Engineer: This site on the phage gp6-like head-tail connector protein from Eubacteriales mixes greasy helical side chains with charged and polar groups. How can a nanobody cover the former while satisfying the latter?

Target: MENILSEVKLSLGLSSSDKDELLLSLIGRWAQRVLNHINEKQLPAELEYIVTELTIARYNQLGSEGLNSENSDGVNISYNTNLLSLYTKDLDKWIKDNKTQSNSRVRMRLI

Starting nanobody: QVQLQESGGGLVQAGGSLRLSCAASGNPFSLVLLGWYRQAPGKEREFVAAILNSGTTFYADSVKGRFTISRDNAKNTVYLQMNSLKPEDTAVYYCASFDSGYWGQGTQVTVSS

Structure prediction before any mutation:
């Protein structure tokens, strides 16, 4: 039961459609980046939570960047930090479990 | 980078049906989340439906049960089947790539009462 948009809106306390276009844009971009990382063409259902969590985080980050000068009080904490890097271990584990079979798939490298 | 071409709009009686199509092309990672929004005269743009390349669908509450979004990944074509149309569905419907921020020229849907 994984309507990403519904879960994001629930977490953000949003009940209207006012932000749906923005949220779907963020969802699409995070899904694209996850797919790039795992080198796949379809977003696996078991990784949808990552897109959900990244969307929530980015939405909150955007709110901070534009709305409250107090949050920028001498702090240049980059809300532009690569949020995807927070999930590298999860993504690499998914890759290990789903693409690299432990007994067979060794890629030769030229040295 | 992304090209989106809508078709299938027109005039239809209330209770009727239309099917919109969107031919999409470009970088495959810009075609991950495709869908539709609409804008009626004097109103804000409104999300209608979207579909991931995995097949996961999203619908606005106002169209659930009446509209069905689908896609053919081999053709990169997205479809919106609109049934039980109401006058309040009258709008310009835009195909969108939500992951890239591009949208098409729009197709007019007019539902007469």
């Amino acid at each position: 039961m994984e309507n990403i948009l519904s879960e994001v809106k629930l977490s953000l306390g949003l009940s209207s459609s006012d932000k749906d276009e923005l949220l779907l844009s963020l969802i699409g971009r995070w899904a694209q980046r996850v797919l790039n990382h795992i080198n796949e063409k379809q977003l696996p259902a078991e990784l949808e939570y990552i897109v959900t969590e990244l969307t929530i985080a980015r939405y909150n980050q955007l709110g901070s960047e534009g709305l409250n000068s107090e949050n920028s009080d001498g702090v240049n904490i980059s809300y532009n930090t690569n949020l995807l890097s927070l999930y590298t271990k999860d993504l690499d584990k998914w890759i290990k479990d789903n693409k690299t079979q432990s007994n067979s798939r060794v890629r030769m490298r030229l040295i | 980078q992304v090209q989106l071409q809508e078709s299938g709009g027109g005039l239809v009686q209330a209770g009727g049906s239309l099917r919109l199509s969107c031919a999409a092309s470009g970088n495959p990672f810009s075609l991950v989340l495709l869908g539709w929004y609409r804008q009626a005269p004097g109103k804000e743009r409104e999300f209608v439906a979207a579909i991931l390349n995995s097949g996961t669908t999203f619908y606005a509450d106002s169209v659930k049960g009446r509209f069905t979004i689908s896609r053919d990944n081999a053709k990169n074509t997205v479809y919106l089947q609109m049934n039980s149309l109401k006058p309040e569905d009258t709008a310009v419907y835009y195909c969108a790539s939500f992951d890239s921020g591009y949208w098409g020229q729009g197709t007019q849907v007019t539902v007469s009462s």

Analyst: We can compare swaps in the nanobody, numbered sequentially along its chain, against the best design so far, the baseline. All structures and binding changes here are computed predictions, not observations.

Engineer: Take F to I at position 29, L to I at position 52 and T to V at position 57. In CDR1, F29 lies against target Q32, L35 and N36, its backbone hydrogen-bonding to Q32. In CDR2, L52 grazes target I4, A31 and L43, and T57 grazes target N3.

Analyst: The predicted loss is large, with no reliable pose. Losing the ring may matter, but the swaps cannot be separated.

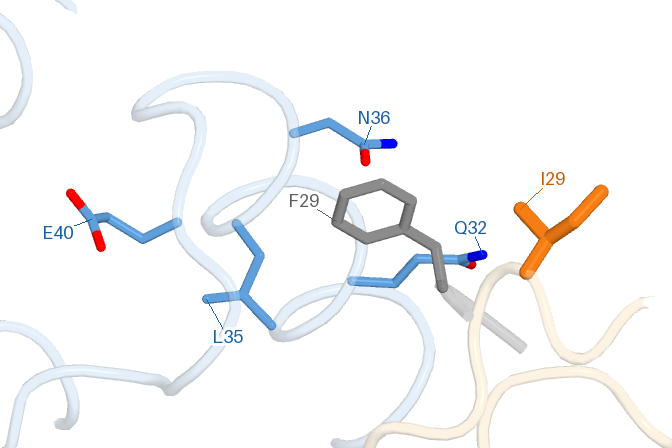
F to I at position 29, overlaid on the earlier pose near target Q32, L35 and N36, with the old side chain gray, the new orange and the target blue. Each close-up shows one of several predicted models, with close polar atoms joined by dashes; a bond that most other predictions lack is treated as absent in the text.

Engineer: What about N to S at position 53? This CDR2 asparagine hydrogen-bonds to the backbone of target K41 and contacts Q42.

Analyst: It is computed to be strongly unfavorable, and placement is uncertain. In this setting, shorter serine may not reach the target loop.

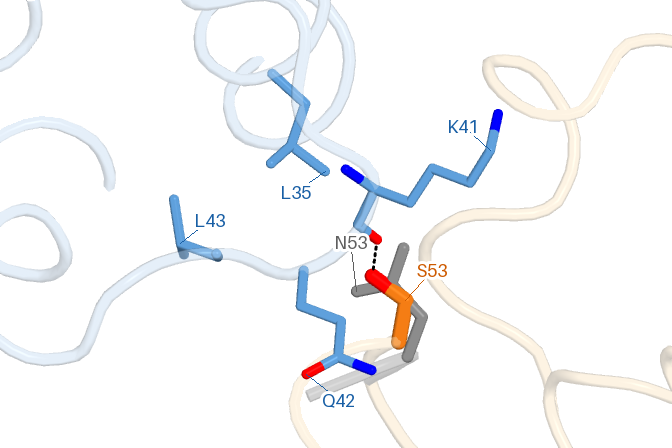
N to S at position 53, near target K41 and Q42.

Engineer: And F to L at position 98, in CDR3, where the ring rests on target L24?

Analyst: That underperforms in silico, without a dependable pose. A flat ring probably covers that leucine better.

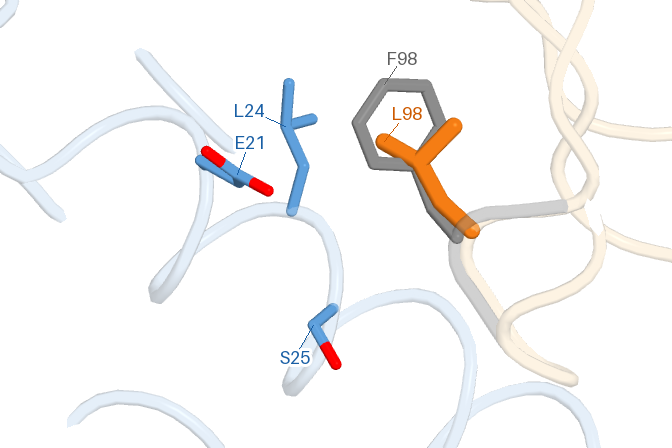
F to L at position 98, beside target L24.

Engineer: CDR2's F58 covers target N3, I4 and L5. What does F to T at position 58 do?

Analyst: The variant is expected to be a weaker binder. Its docking is unresolved, but small, polar threonine would plausibly leave that patch exposed.

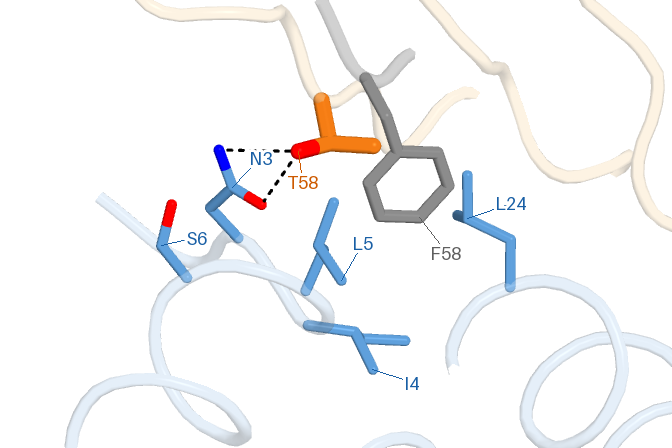
F to T at position 58, by target N3, I4 and L5.

Engineer: Consider N to I at position 53, replacing the partner of target K41's backbone.

Analyst: It is predicted to destabilize the complex severely. No trustworthy pose emerges, though isoleucine's side chain cannot supply that hydrogen bond.

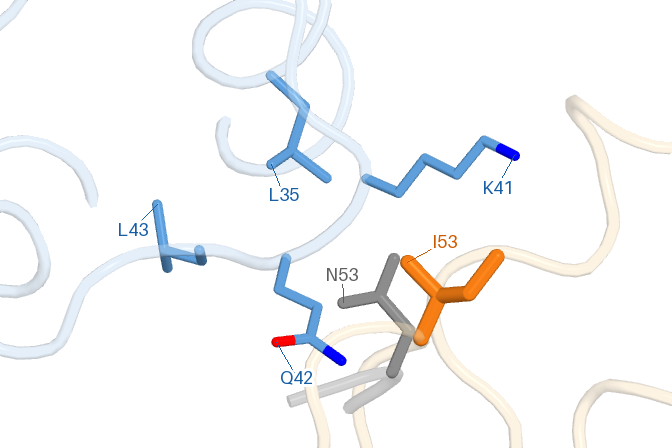
N to I at position 53, near target K41 and Q42.

Engineer: Now L to I at position 33, T to H at position 56 and D to Q at position 99. CDR1's L33 meets target L24, I27 and G28, CDR2's T56 hydrogen-bonds to target E48, and CDR3's D99 sits against target G28.

Analyst: Together they underperform badly in silico. The arrangement is uncertain, and no single swap can be blamed.

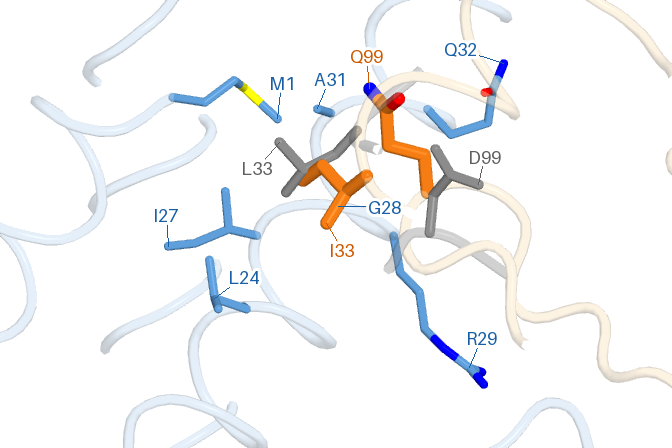
D to Q at position 99 and L to I at position 33, around target L24, G28 and Q32.

Engineer: How about L to Y at position 33, against target L24, I27 and G28?

Analyst: A large predicted loss, with no settled pose. Glycine lets the helix come close, perhaps too close for tyrosine.

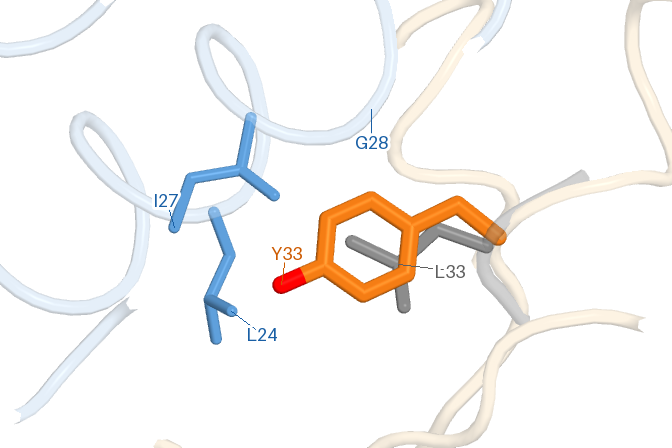
L to Y at position 33, overlaid on the earlier pose by target L24, I27 and G28.

Engineer: And D to L at position 99, over target G28?

Analyst: That is computed to be highly unfavorable. Placement is unclear, but leucine may suit the polar surroundings poorly.

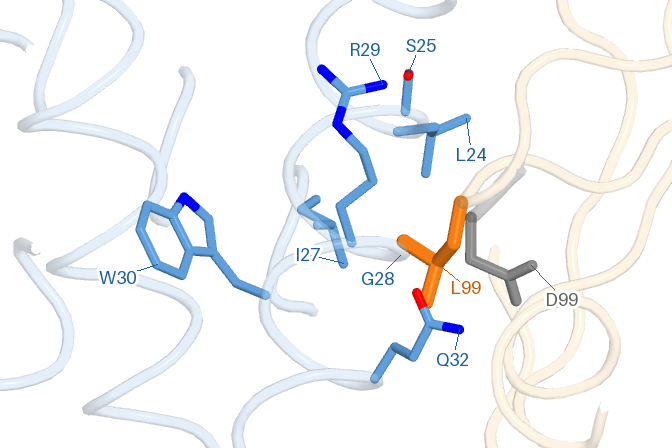
D to L at position 99, overlaid on the earlier pose near target G28, R29 and Q32.

Engineer: What of L to I at position 33 alone, facing target L24, I27 and G28?

Analyst: It is expected to be a much weaker binder, again lacking a reliable pose. Isoleucine matches leucine's size but branches nearer the backbone, so shape seems to matter.

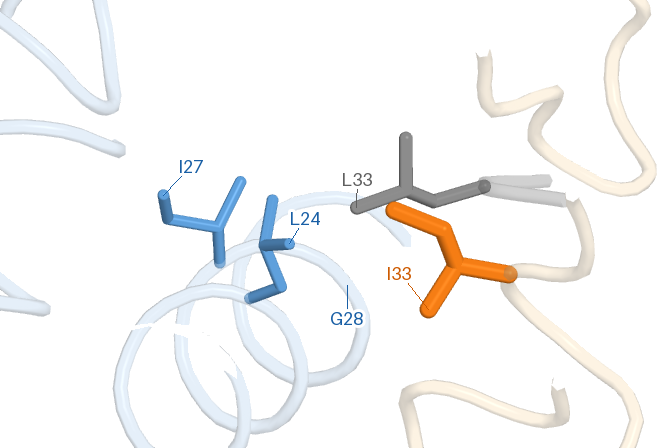
L to I at position 33, by target L24, I27 and G28.

Engineer: Take D to N at position 99, where aspartate contacts target G28.

Analyst: The predicted gain is large, and this becomes the baseline. N99 keeps that contact and adds a hydrogen bond to target Q32. The likely advantage is an amide that can donate hydrogen bonds, without a charge to bury.

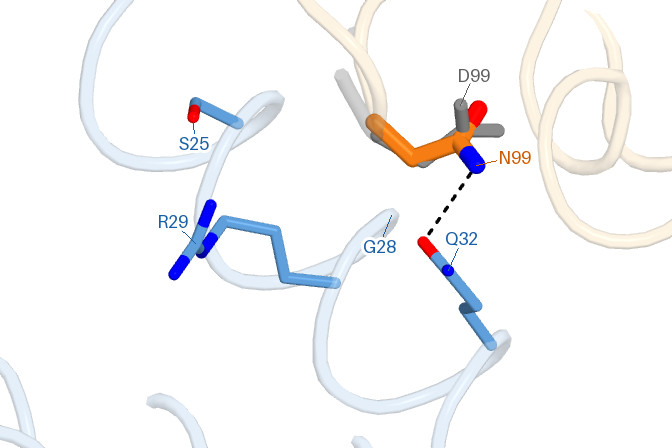
D to N at position 99, near target G28 and Q32.

Engineer: What about F to W at position 29, lying on target Q32, L35 and N36?

Analyst: Predicted binding is essentially unchanged, so the baseline stays. Tryptophan touches the same residues, and its extra area apparently adds little.

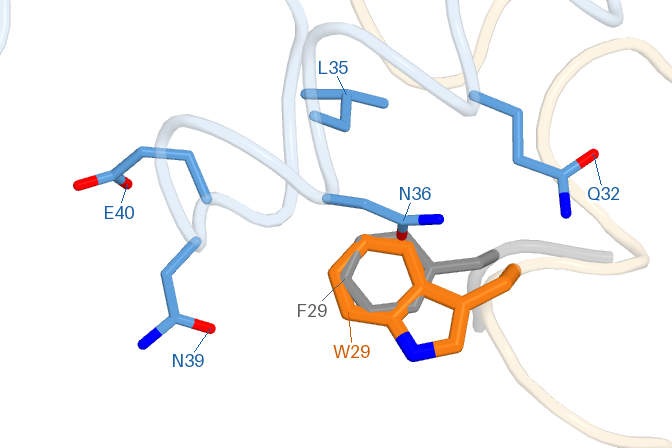
F to W at position 29, against target Q32, L35 and N36.

Engineer: Consider T to R at position 56, T to E at position 57 and F to Y at position 98. T56 hydrogen-bonds to target E48, T57 brushes target N3, and F98 covers target L24.

Analyst: The combination outperforms in silico, and all three carry forward. R56 forms a salt bridge with E48, E57 still only brushes N3, and Y98 stays on L24. In the framework, F47 gains contact with target D20, while Y37 loses a hydrogen bond to target E21. The charge pairing may help, but no swap is isolated.

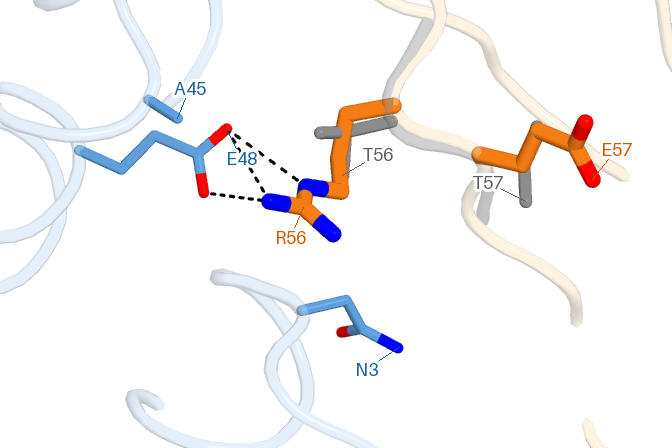
T to R at position 56 and T to E at position 57, near target E48 and N3.

Engineer: Then Y to I at position 98, on target L24?

Analyst: It is predicted to destabilize the complex greatly, leaving the pose in doubt. As with leucine there, the missing ring is a plausible cause.

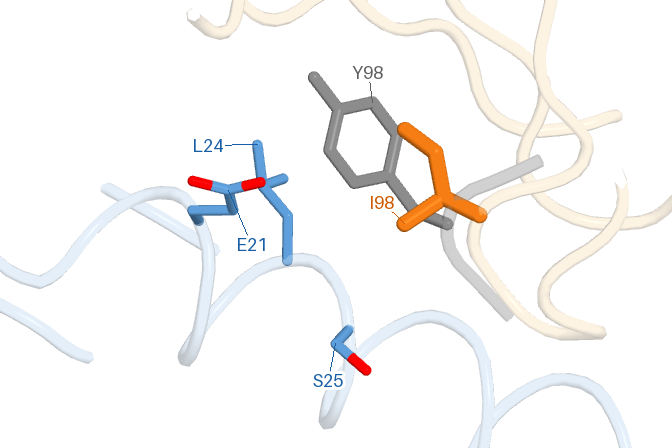
Y to I at position 98, beside target L24.

Engineer: CDR1's V32 touches target A31, Q32 and L35. What does V to I at position 32 do?

Analyst: It is computed to be about neutral, so valine stays. Isoleucine keeps Q32 and L35 but not A31. Binder N53 gains contact with target Q42, while N99 loses target R29. The shifts may cancel.

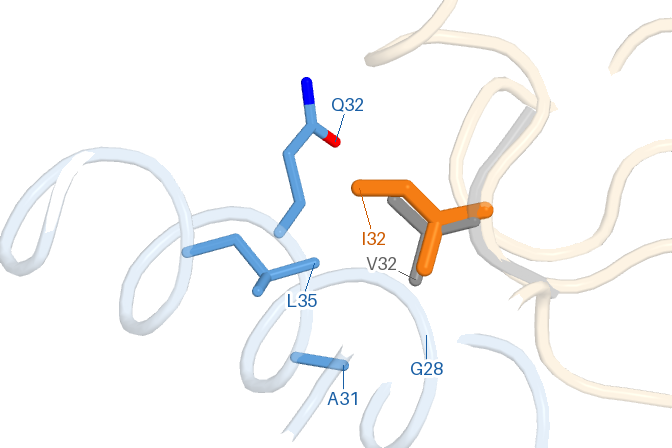
V to I at position 32, by target A31, Q32 and L35.

Engineer: And N to S at position 99? Asparagine contacts target G28 and R29 and hydrogen-bonds to Q32.

Analyst: That underperforms sharply in silico. Serine retains only G28, and target Q32 also loses its backbone hydrogen bond from binder F29 and its contact with binder V32. Asparagine's reach may help seat CDR1 as well.

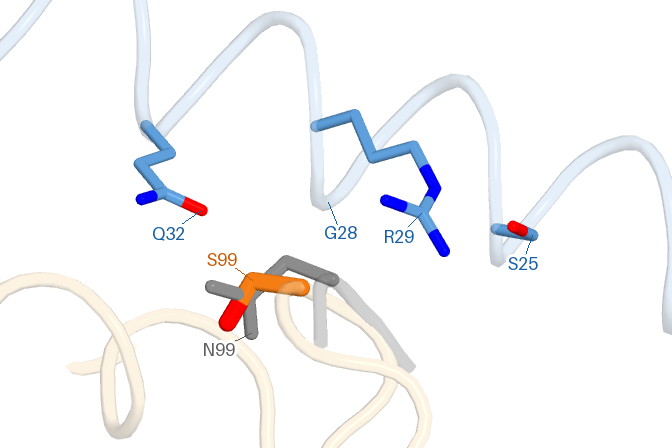
N to S at position 99, near target G28, R29 and Q32.

Engineer: What about N to S at position 53 on the current baseline? Here N53 hydrogen-bonds to the backbones of target K41 and L43.

Analyst: Now it is expected to be a stronger binder, and becomes the baseline. Serine keeps only the K41 bond, while neighboring binder S54 gains contact with target Q42. This swap was a large predicted loss on the starting design, so its effect depends on context. Perhaps the intervening swaps hold the nanobody where serine can reach, though the contacts don't settle that.

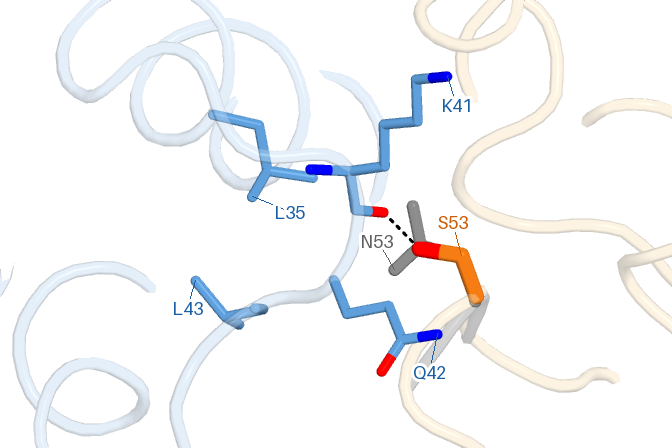
N to S at position 53, near target K41, Q42 and L43.

Engineer: Take S to L at position 54, E to S at position 57 and N to W at position 99. S54 meets target Q42 and L43, E57 skims target N3, and N99 touches target G28 and R29 while bonding to Q32.

Analyst: They are computed to be very unfavorable, with no credible pose. Tryptophan could crowd the helix, but the other swaps may contribute.

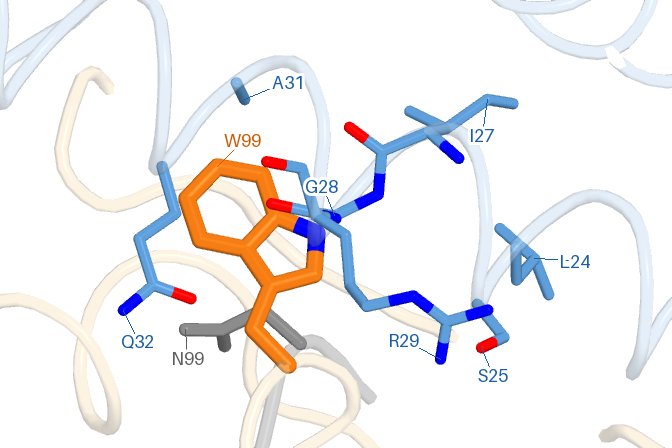
N to W at position 99, overlaid on the earlier pose near target G28, R29 and Q32.

Engineer: And F to Q at position 29, V to A at position 32 and L to I at position 52? F29 covers target L35 and N36 and bonds to Q32 through its backbone. V32 touches target A31, Q32 and L35, and L52 grazes target I4, A31 and L43.

Analyst: A large predicted loss, with uncertain docking. Reduced hydrophobic cover of L35 is one possible explanation, though individual effects are unknown.

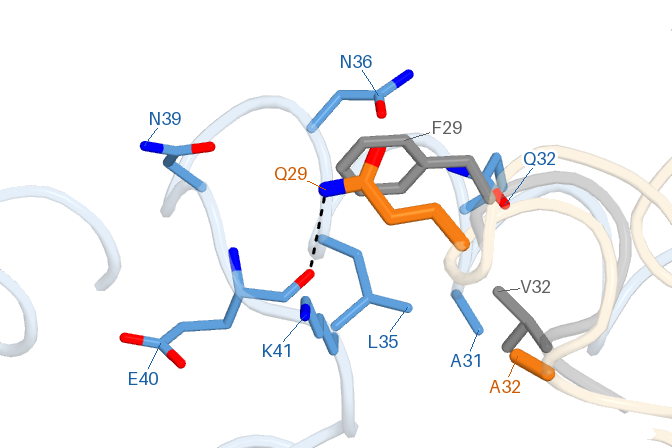
F to Q at position 29 and V to A at position 32, near target Q32, L35 and N36.

Engineer: Which design comes out best?

Analyst: The one carrying S53, R56, E57, Y98 and N99. It is expected to be a much stronger binder than the start, and its interface is modelled with confidence.

Final nanobody: QVQLQESGGGLVQAGGSLRLSCAASGNPFSLVLLGWYRQAPGKEREFVAAILSSGREFYADSVKGRFTISRDNAKNTVYLQMNSLKPEDTAVYYCASYNSGYWGQGTQVTVSS

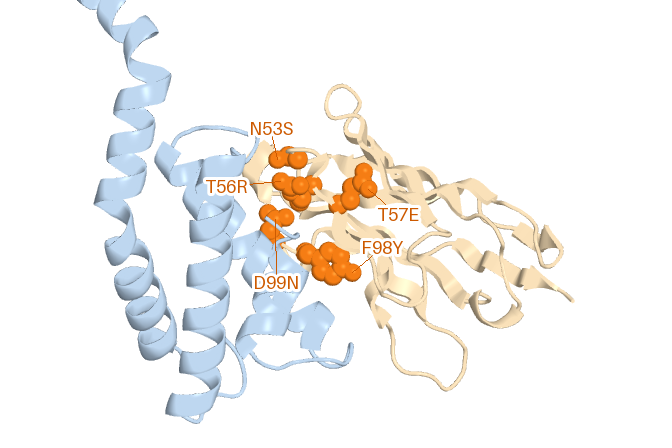
The final complex, with the target pale blue, the binder pale orange and changed side chains as orange spheres.

Engineer: So what does this target want from a binder?

Analyst: The predictions favor shaped hydrophobic cover: leucine at binder position 33 and an aromatic at 98 over target L24, phenylalanine at 58 over target I4 and L5, and phenylalanine or tryptophan at 29 with valine or isoleucine at 32 around target L35.

Among polar contacts, they favor asparagine at 99 for target Q32, and a small hydrogen-bonding residue at 53 for target K41's backbone, with serine preferred only in the later background. R56 pairs with target E48, though its own contribution is unproven. Framework R45 and F47, never varied, meet target E21 and the D20 and L24 patch, respectively.

They argue against aliphatic replacements at 98, threonine at 58, isoleucine or tyrosine at 33, isoleucine at 53, and leucine, serine or a return to aspartate at 99.